A helical glutamate of the protein-export protein SecB from Hyphomonas neptunium was held in three ways by the starting antibody Fv: through a salt bridge, a hydrogen bond and contact with an aromatic ring.

Target sequence: MTDTSAAGNPTPGQQPANPPSLRVLGQYVKDLSFENPGHPPVQTQPNIDLGIDVGASPHADGNGLFEVSLKLSAKASAGDTVLFISELDYAGLFQLQNVPEGQVEAMLLIECPRLLFPFARRIIAEITREGGFPPLLIDPVDFVALYQSQYRRAAERAQNGNGGAS

Starting Fv sequence: VH: QVQLQQSGPRLVRPSQTLSLTCAISGDSVTHIFVSWSWIRQSPSRGLEWLGRTKYYSGWSNDYAVSVKSRITVNPDTSRNQFTLQLNSVTPEDTALYYCARLRHSLQTFFIWGQGTLVTVSS VL: QSALTQPASVSGSPGQSITISCTGTSSNIGGFNYVSWYQQHPDKAPKVLLYEVSERLSGVSSRFSGSKSGNTASLTISGLQAEDQADYHCSSPTSDGKYVFGGGTKLTVL

Modelled complex:
């Protein structure tokens, strides 16, 4: 969890004159889907396949503005029978000020999705309940671990062909 | 997968402008977690970072002090590339020029172009 | 003159361990834990071996290790092999947000 020294490693470049800040300017659903094929209720606990993805993109106006997207997907199955599929793209508009450039990635891919997750979790619980199932309460997500395993390490693996590019 | 493909002339006369292009595939020049640099290599100086452009809430550039008065690095979002312009070249600018992508969180150049040997002579 | 000082050459026999030093100042190596090491074979672009002082890139042999003390970083290659014959470069960011490289070290495997 703390194998990177990002928090204890000084950031190169000029230090901001003012303390760093993060403001949440808005939150919203970008896309939400729920599909129920219409099977009879099953008596066994379904198997839940969960997918989580975090993305960030700059806002056209600049000024430290970024959209962070938290995508959740859930597929419930009983044996070979699909009970439901749900997907959510839940996003926020964030303003970063006085954040050193070396810390921006962690802010957008760890802190921002951490702020969005409780709302996204509730939306998935509500839509599954409205779909006629027990509410799906997604377990807490370790966004630091997600960042390390999926985003930082993927950049390393993309360079894997260095010296003999593939 | 990300690849950087360089192009540009191999021979430039003294006092002219050296102009090189680095085309990006598998990534966007507006990728906010990276920056796009030019680095050159010569037997007398080794590897020398020249400058970079990056997109983080707008475009920003930074250049090595040794070339700051003569260098421009320009992004081109429509072609997904970035260019080096080095004005008023002399034979001391003869070098192997690389474009490279730096990952900000790791402060390391993980992706390099193939290199372009530029000779400055009459 | 390079901002980071490396020995111009180092040699060793197969199976030996060798160490390449990279010395800077408090405004680069001494101020940050962002030392990177690159291996460069003839006519090839540099490729990353280590980053953040001691982290090996995926696929890099555990024979390569890195460390730092004060203003000096070190790359150690144990169990030297013929294919290790190459140029080795170190790098660091600087306190003014720029980047510097060492002059390079030519490793010869005898």

All structures were computed, and every effect on binding was a prediction drawn from the modelled interface rather than a measurement. Binder residues carry the prefix H: (heavy chain) or L: (light chain), target residues carry none, and numbering runs sequentially along each chain instead of following an antibody scheme.

The glutamate, E105, shared a helical surface with E101, V104, L108 and L109. The Fv also reached strand residues P58 and F66, the G62–G64 loop, the helix bearing R152 and E156, and the N-terminal stretch from N9 to P12. Each mutant was compared with the parent sequence, the best design at that point.

## Mutant 1: H:F33Y and H:Y56L

With H:F33Y and H:Y56L in place, predicted binding stayed about level, and the parent sequence was retained. In CDR-H1, tyrosine kept the phenylalanine's contacts with E105 and L109 but lost L108. In CDR-H2, leucine lay against F66, E101 and V104 as tyrosine had, suggesting that these contacts did not require a ring.

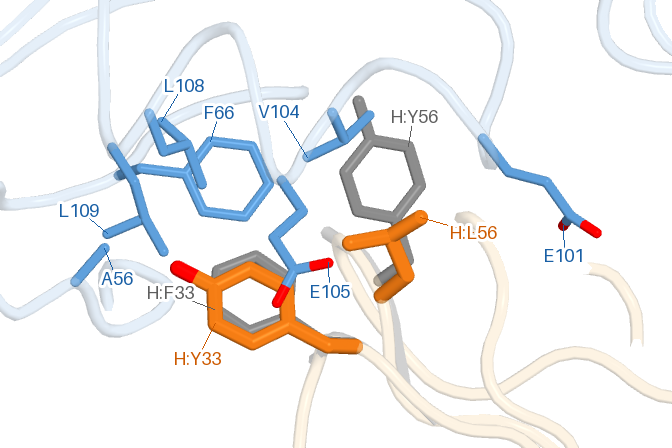
H:F33Y and H:Y56L near F66, E101, V104, E105, L108 and L109, with old side chains gray, new ones orange and target residues blue. Dashes in these pictures mark polar contacts in a single prediction; the text follows the consensus of the predictions, so the two can differ.

## Mutant 2: H:S57I and L:E52S

After H:S57I and L:E52S, the complex was predicted to form far less readily, and neither change was kept. H:S57 in CDR-H2 had touched G62 and hydrogen-bonded to the backbone of N63 and G64, while L:E52 in CDR-L2 had formed a salt bridge with R152. The mutant could not be placed reliably on the target. Loss of the hydroxyl, the charge or both may have been responsible.

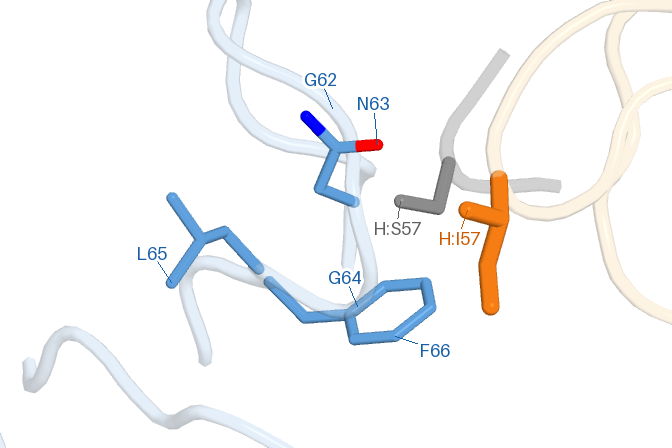
H:S57I beside target residues G62, N63 and G64.

## Mutant 3: L:E55R

The Fv with L:E55R was expected to bind less avidly than the parent sequence and was set aside. This CDR-L2 glutamate had no consistent partner on the target, and the mutant's placement was uncertain, so contacts did not explain the cost of reversing the charge.

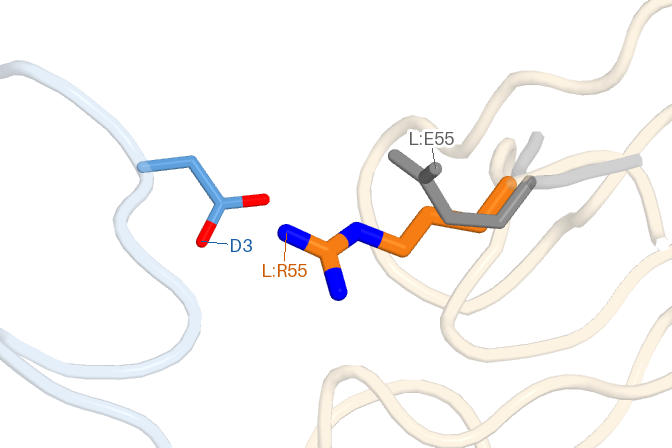
L:E55R shown with target residue D3.

## Mutant 4: L:Y34R

According to the model, L:Y34R likely diminished binding greatly, and it was discarded. The CDR-L1 tyrosine had rested against N9 and P12, whereas the mutant gave no dependable complex. Aromatic rings stack well on proline, and a flexible, charged arginine was plausibly a poor substitute.

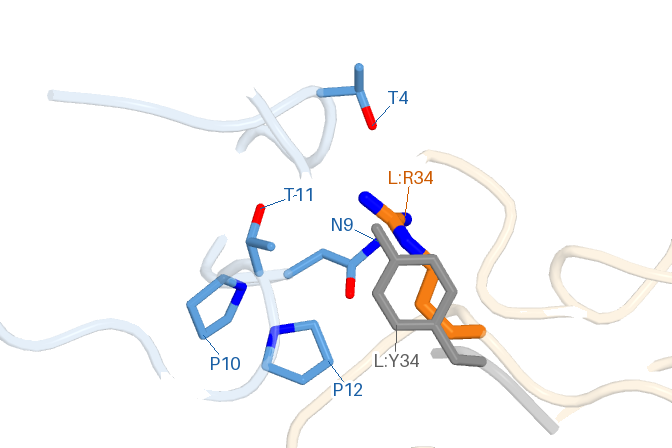
L:Y34R beside target residues N9, P10, T11 and P12.

## Mutant 5: L:N33T

L:N33T was judged roughly neutral for predicted binding and was not adopted. The CDR-L1 asparagine had made a backbone hydrogen bond with N9. Threonine both hydrogen-bonded to N9 and leaned against it, while neighbouring L:F32 lost contact with T11, so gain and loss may have cancelled.

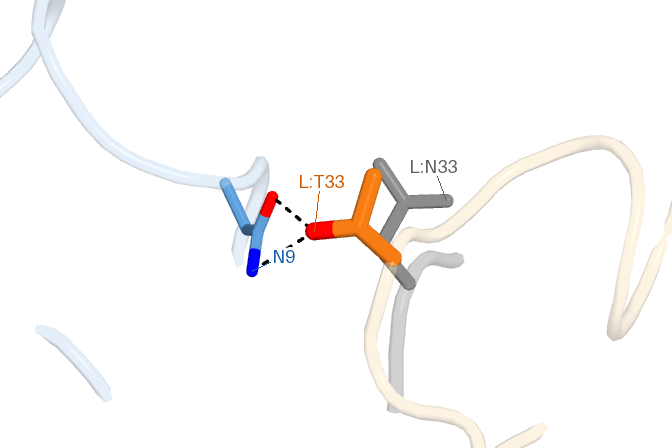
L:N33T beside target residue N9.

## Mutant 6: H:Y56D and L:D96I

With H:Y56D and L:D96I in place, predicted binding fell sharply, and both were dropped. H:Y56 had covered F66, E101 and V104, whereas L:D96 in CDR-L3 had only grazed G13. No trustworthy arrangement emerged for the mutant. A short acid facing E101 and two hydrophobic residues was the likelier cause, although this pair did not separate the changes.

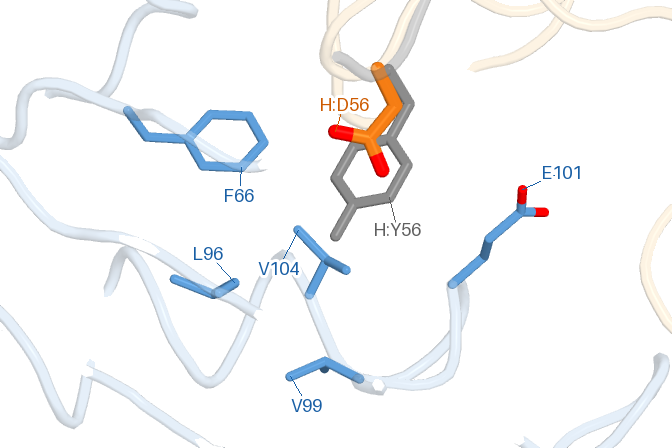
H:Y56D, laid onto the earlier design's pose, with F66, E101 and V104.

## Mutant 7: H:Y56Q

After H:Y56Q, the complex was predicted to form more readily, and this mutant became the parent sequence. Glutamine kept the tyrosine's contacts with E101 and V104, though not a steady one with F66. Its neutral amide may have suited the border between an acid and a hydrophobic patch, but no new contact accounted for the gain.

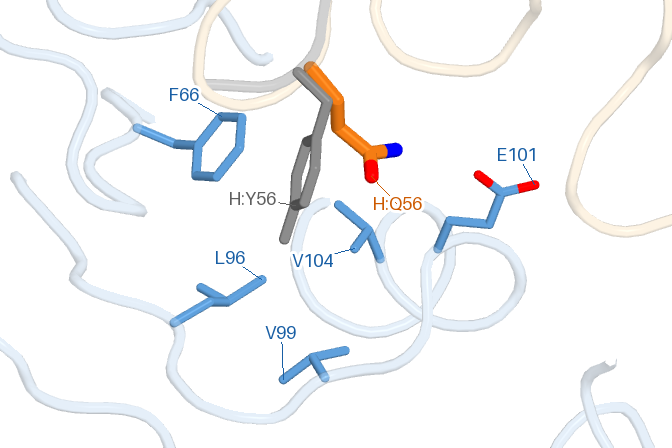
H:Y56Q among target residues F66, E101 and V104.

## Mutant 8: L:G97N

The Fv with L:G97N was expected to bind more avidly than the parent sequence, and the change was carried forward. The CDR-L3 glycine had brushed G13, and asparagine made no lasting target contact. Elsewhere, E101 gained a salt bridge with H:R52 and a hydrogen bond with H:Q107, while L:N33 lost its backbone bond to N9. The benefit therefore appeared indirect, perhaps arising from adjustment of the neighbouring heavy-chain loops.

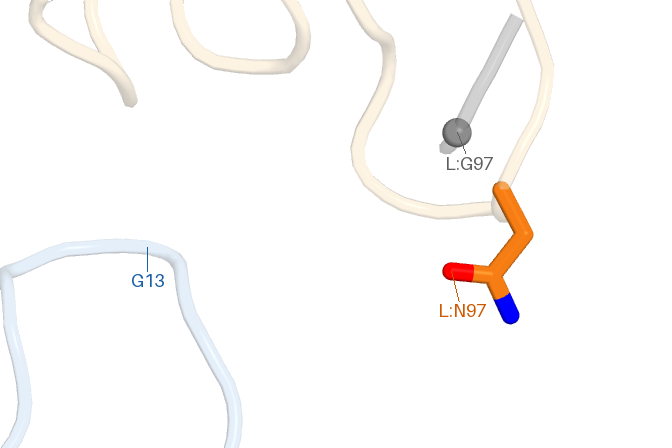
L:G97N shown with target residue G13.

## Mutant 9: H:H104L and L:L57P

The model indicated that H:H104L with L:L57P likely enhanced binding, and both entered the parent sequence. In CDR-H3, leucine lay against E101 as histidine had. In CDR-L2, proline gave up the leucine's contacts with E156 and Q159. The Fv shifted on the target, and H:Q56 lost an apparently intermittent contact with F66. These contacts did not explain the gain, and neither change could be credited alone.

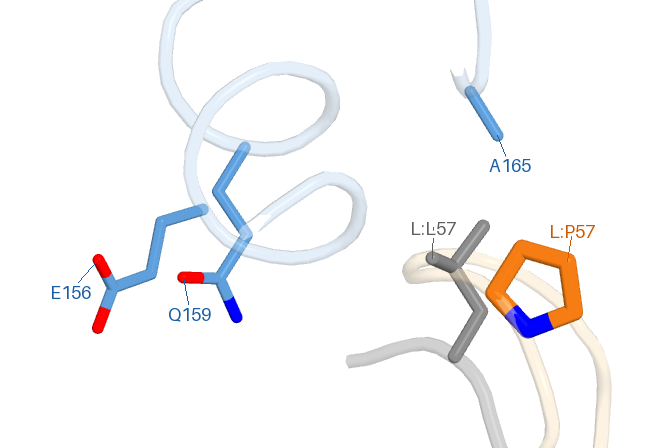
L:L57P shown with target residues E156, Q159 and A165.

## Mutant 10: H:F33Y

H:F33Y alone was judged a major setback for predicted binding and was rejected. Phenylalanine had nestled among V104, E105, L108 and L109. Tyrosine lost V104, and adjacent H:I32 lost A56. The added hydroxyl may have fitted poorly in this largely hydrophobic patch, but its cost seemed to depend on context, since the same change had been tolerated alongside H:Y56L in the starting design.

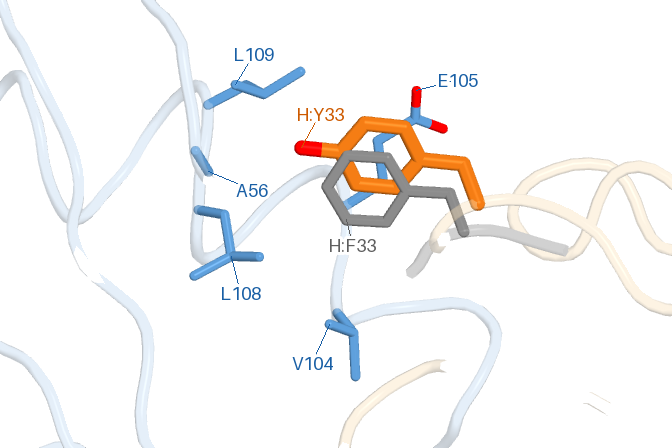
H:F33Y among target residues A56, V104, E105, L108 and L109.

## Mutant 11: H:Q56R

With H:Q56R in place, predicted binding fell steeply, and glutamine was retained. Where glutamine had touched V104, arginine reached F66 as well and formed a salt bridge with E101. H:F110 gained contact with A155, but H:Q107 lost its hydrogen bond to E101. Because H:R52 and H:K54 already paired with that glutamate, another cation may have crowded the network.

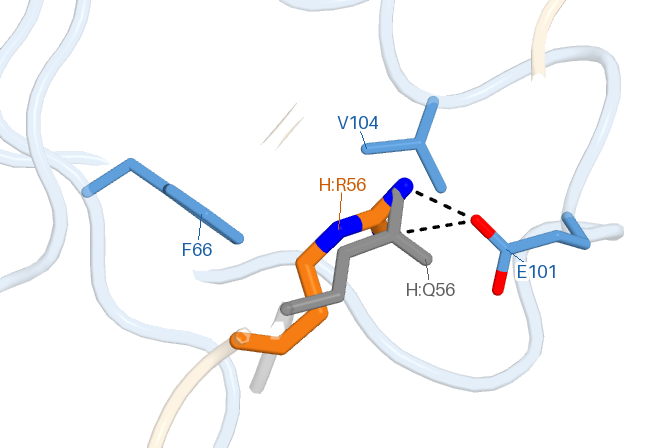
H:Q56R beside target residues F66, E101 and V104.

## Mutant 12: H:R103F

After H:R103F, the complex was predicted to form less readily, and the parent sequence stood. The CDR-H3 arginine had formed a salt bridge with E105 and a hydrogen bond to the Y151 backbone. Phenylalanine, capable of neither, settled against A155. The Fv shifted and H:L106 parted from R152, so the new nonpolar contact seemed insufficient compensation.

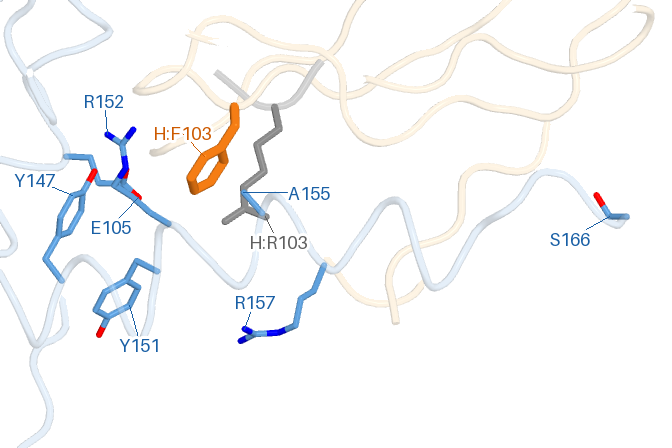
H:R103F with target residues E105, Y151, R152 and A155.

## Mutant 13: H:S105Y

The Fv with H:S105Y was expected to bind far less avidly than the parent sequence and was discarded. The CDR-H3 serine had sat against E105 and hydrogen-bonded to it. Tyrosine touched E105 and Y147 but lost the bond, probably because its ring carried the hydroxyl too far from the backbone.

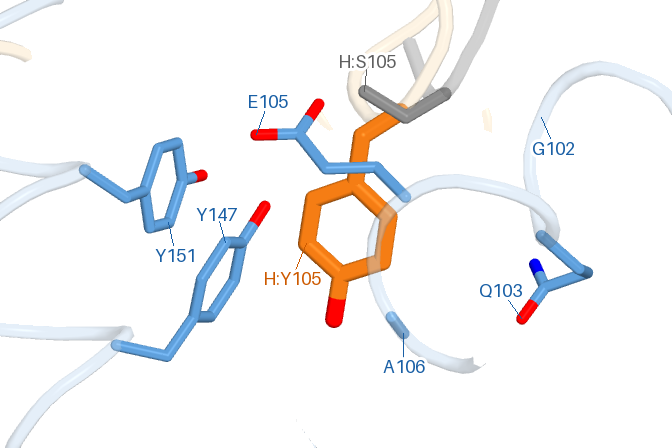
H:S105Y with target residues G102, E105, Y147 and Y151.

## Mutant 14: H:Y55F

According to the model, H:Y55F likely had little effect on binding, and tyrosine was kept. Either ring at this CDR-H2 position lay against P58, suggesting that the hydroxyl was dispensable. A new contact between H:Q1 and G161 brought no evident advantage.

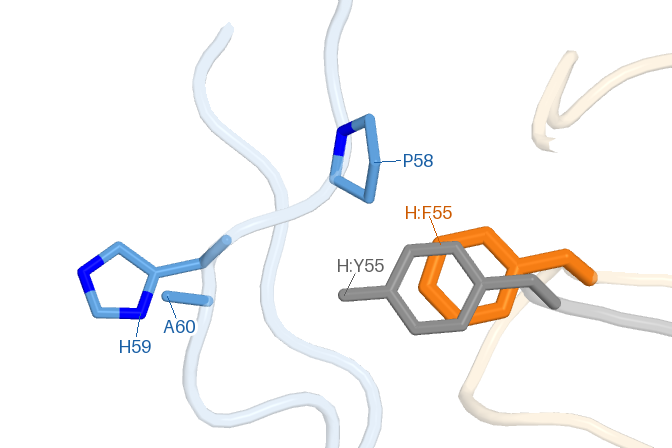
H:Y55F beside target residues P58, H59 and A60.

## Mutant 15: H:R52Y

H:R52Y was judged a loss for predicted binding and was not adopted. The CDR-H2 arginine had formed a salt bridge with E101, which tyrosine scarcely reached. H:Q107 also lost its hydrogen bond to E101, suggesting that the two interactions supported each other.

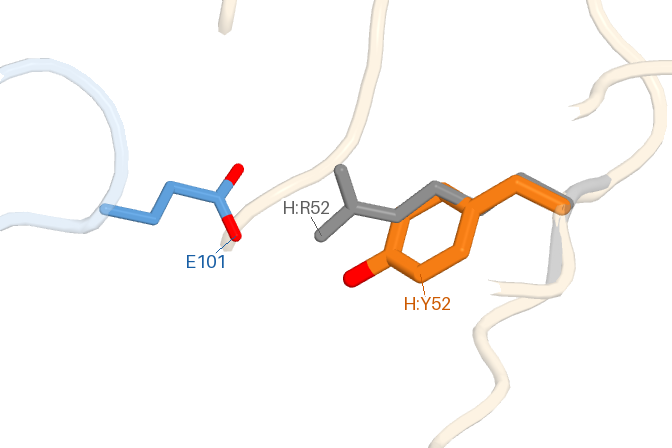
H:R52Y beside E101, with the old binder laid onto the new pose.

## Mutant 16: H:Y55V and H:R101H

With H:Y55V and H:R101H in place, predicted binding fell, and neither was kept. Valine lost the tyrosine's contact with P58, while neither arginine nor histidine at H:101 in CDR-H3 consistently touched the target. The Fv moved, and H:S57 lost its hydrogen bond to the N63 backbone. Removal of the ring was a plausible cause, although an indirect effect of H:R101H could not be excluded.

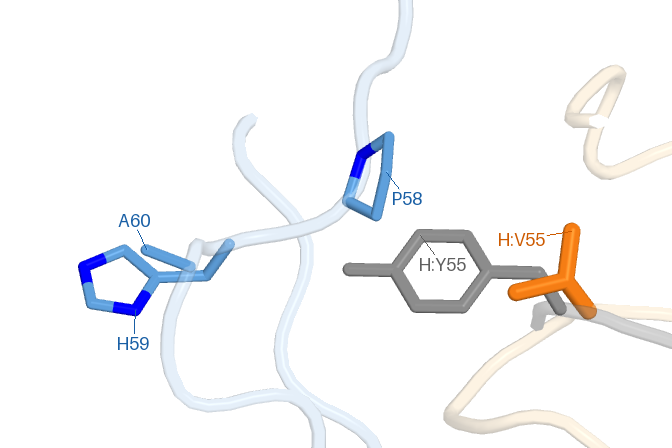
H:Y55V beside target residues P58, H59 and A60.

## Mutant 17: H:Q56D

After H:Q56D, the complex was predicted to form far less readily, and the change was rejected. Glutamine had rested on V104, and the mutant could not be positioned with confidence. As in mutant 6, repulsion from E101 and the cost of burying a carboxylate offered a likely explanation.

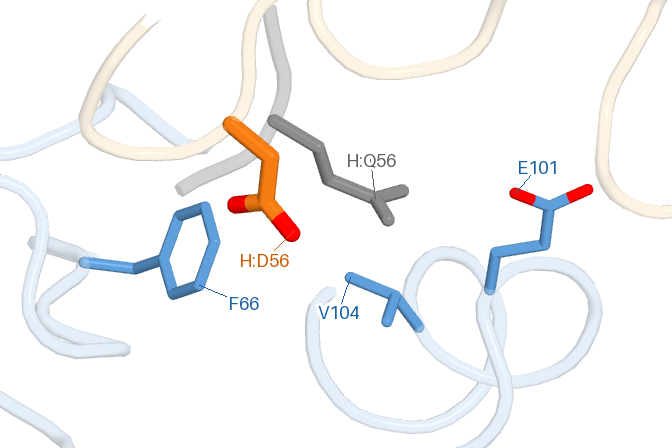
H:Q56D, laid onto the earlier design's pose, with F66, E101 and V104.

## Final design and preferences of the site

The best design was mutant 9, which carried H:Y56Q, H:H104L, L:L57P and L:G97N. Its predicted binding was far better than that of the starting Fv, and its interface was modelled with confidence.

Final Fv sequence: VH: QVQLQQSGPRLVRPSQTLSLTCAISGDSVTHIFVSWSWIRQSPSRGLEWLGRTKYQSGWSNDYAVSVKSRITVNPDTSRNQFTLQLNSVTPEDTALYYCARLRLSLQTFFIWGQGTLVTVSS VL: QSALTQPASVSGSPGQSITISCTGTSSNIGGFNYVSWYQQHPDKAPKVLLYEVSERPSGVSSRFSGSKSGNTASLTISGLQAEDQADYHCSSPTSDNKYVFGGGTKLTVL

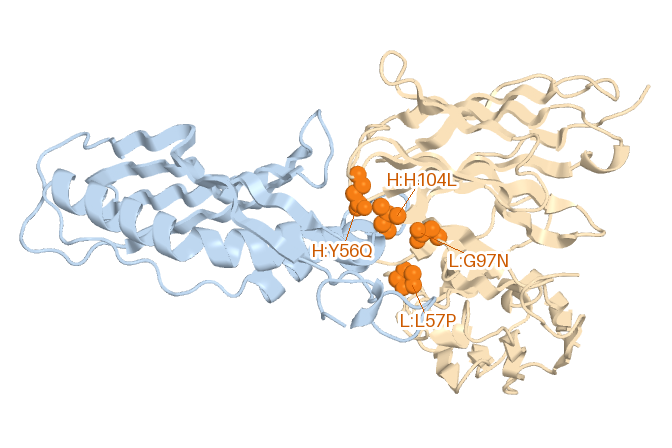
The whole final complex, with the target pale blue, the binder pale orange and side chains that differ from the start as orange spheres.

The predictions favored a heavy chain that surrounded two target glutamates with cations and hydrogen-bond donors: H:R52, H:K54 and H:Q107 at E101, and H:R103 and the small H:S105 at E105. Beside this polar core, they favored phenylalanine at H:33 against V104, L108 and L109, and probably an aromatic ring at H:55 against P58. An uncharged side chain was preferred at H:56, with glutamine the best of those tried. Nonpolar H:I32 on the strands, H:L104 on E101, H:S57 on the loop backbone, and H:L106 and acidic L:E52 at R152 completed the interface, although none was tested alone.

The predictions disfavored aspartate or arginine at H:56, aromatic replacements for H:R52, H:R103 or H:S105, and, in the final background, tyrosine at H:33. Arginine at L:34 or L:55 was also unfavorable in the starting background. Extra contacts did not improve predicted binding when they came at the expense of an existing bond to E101 or E105.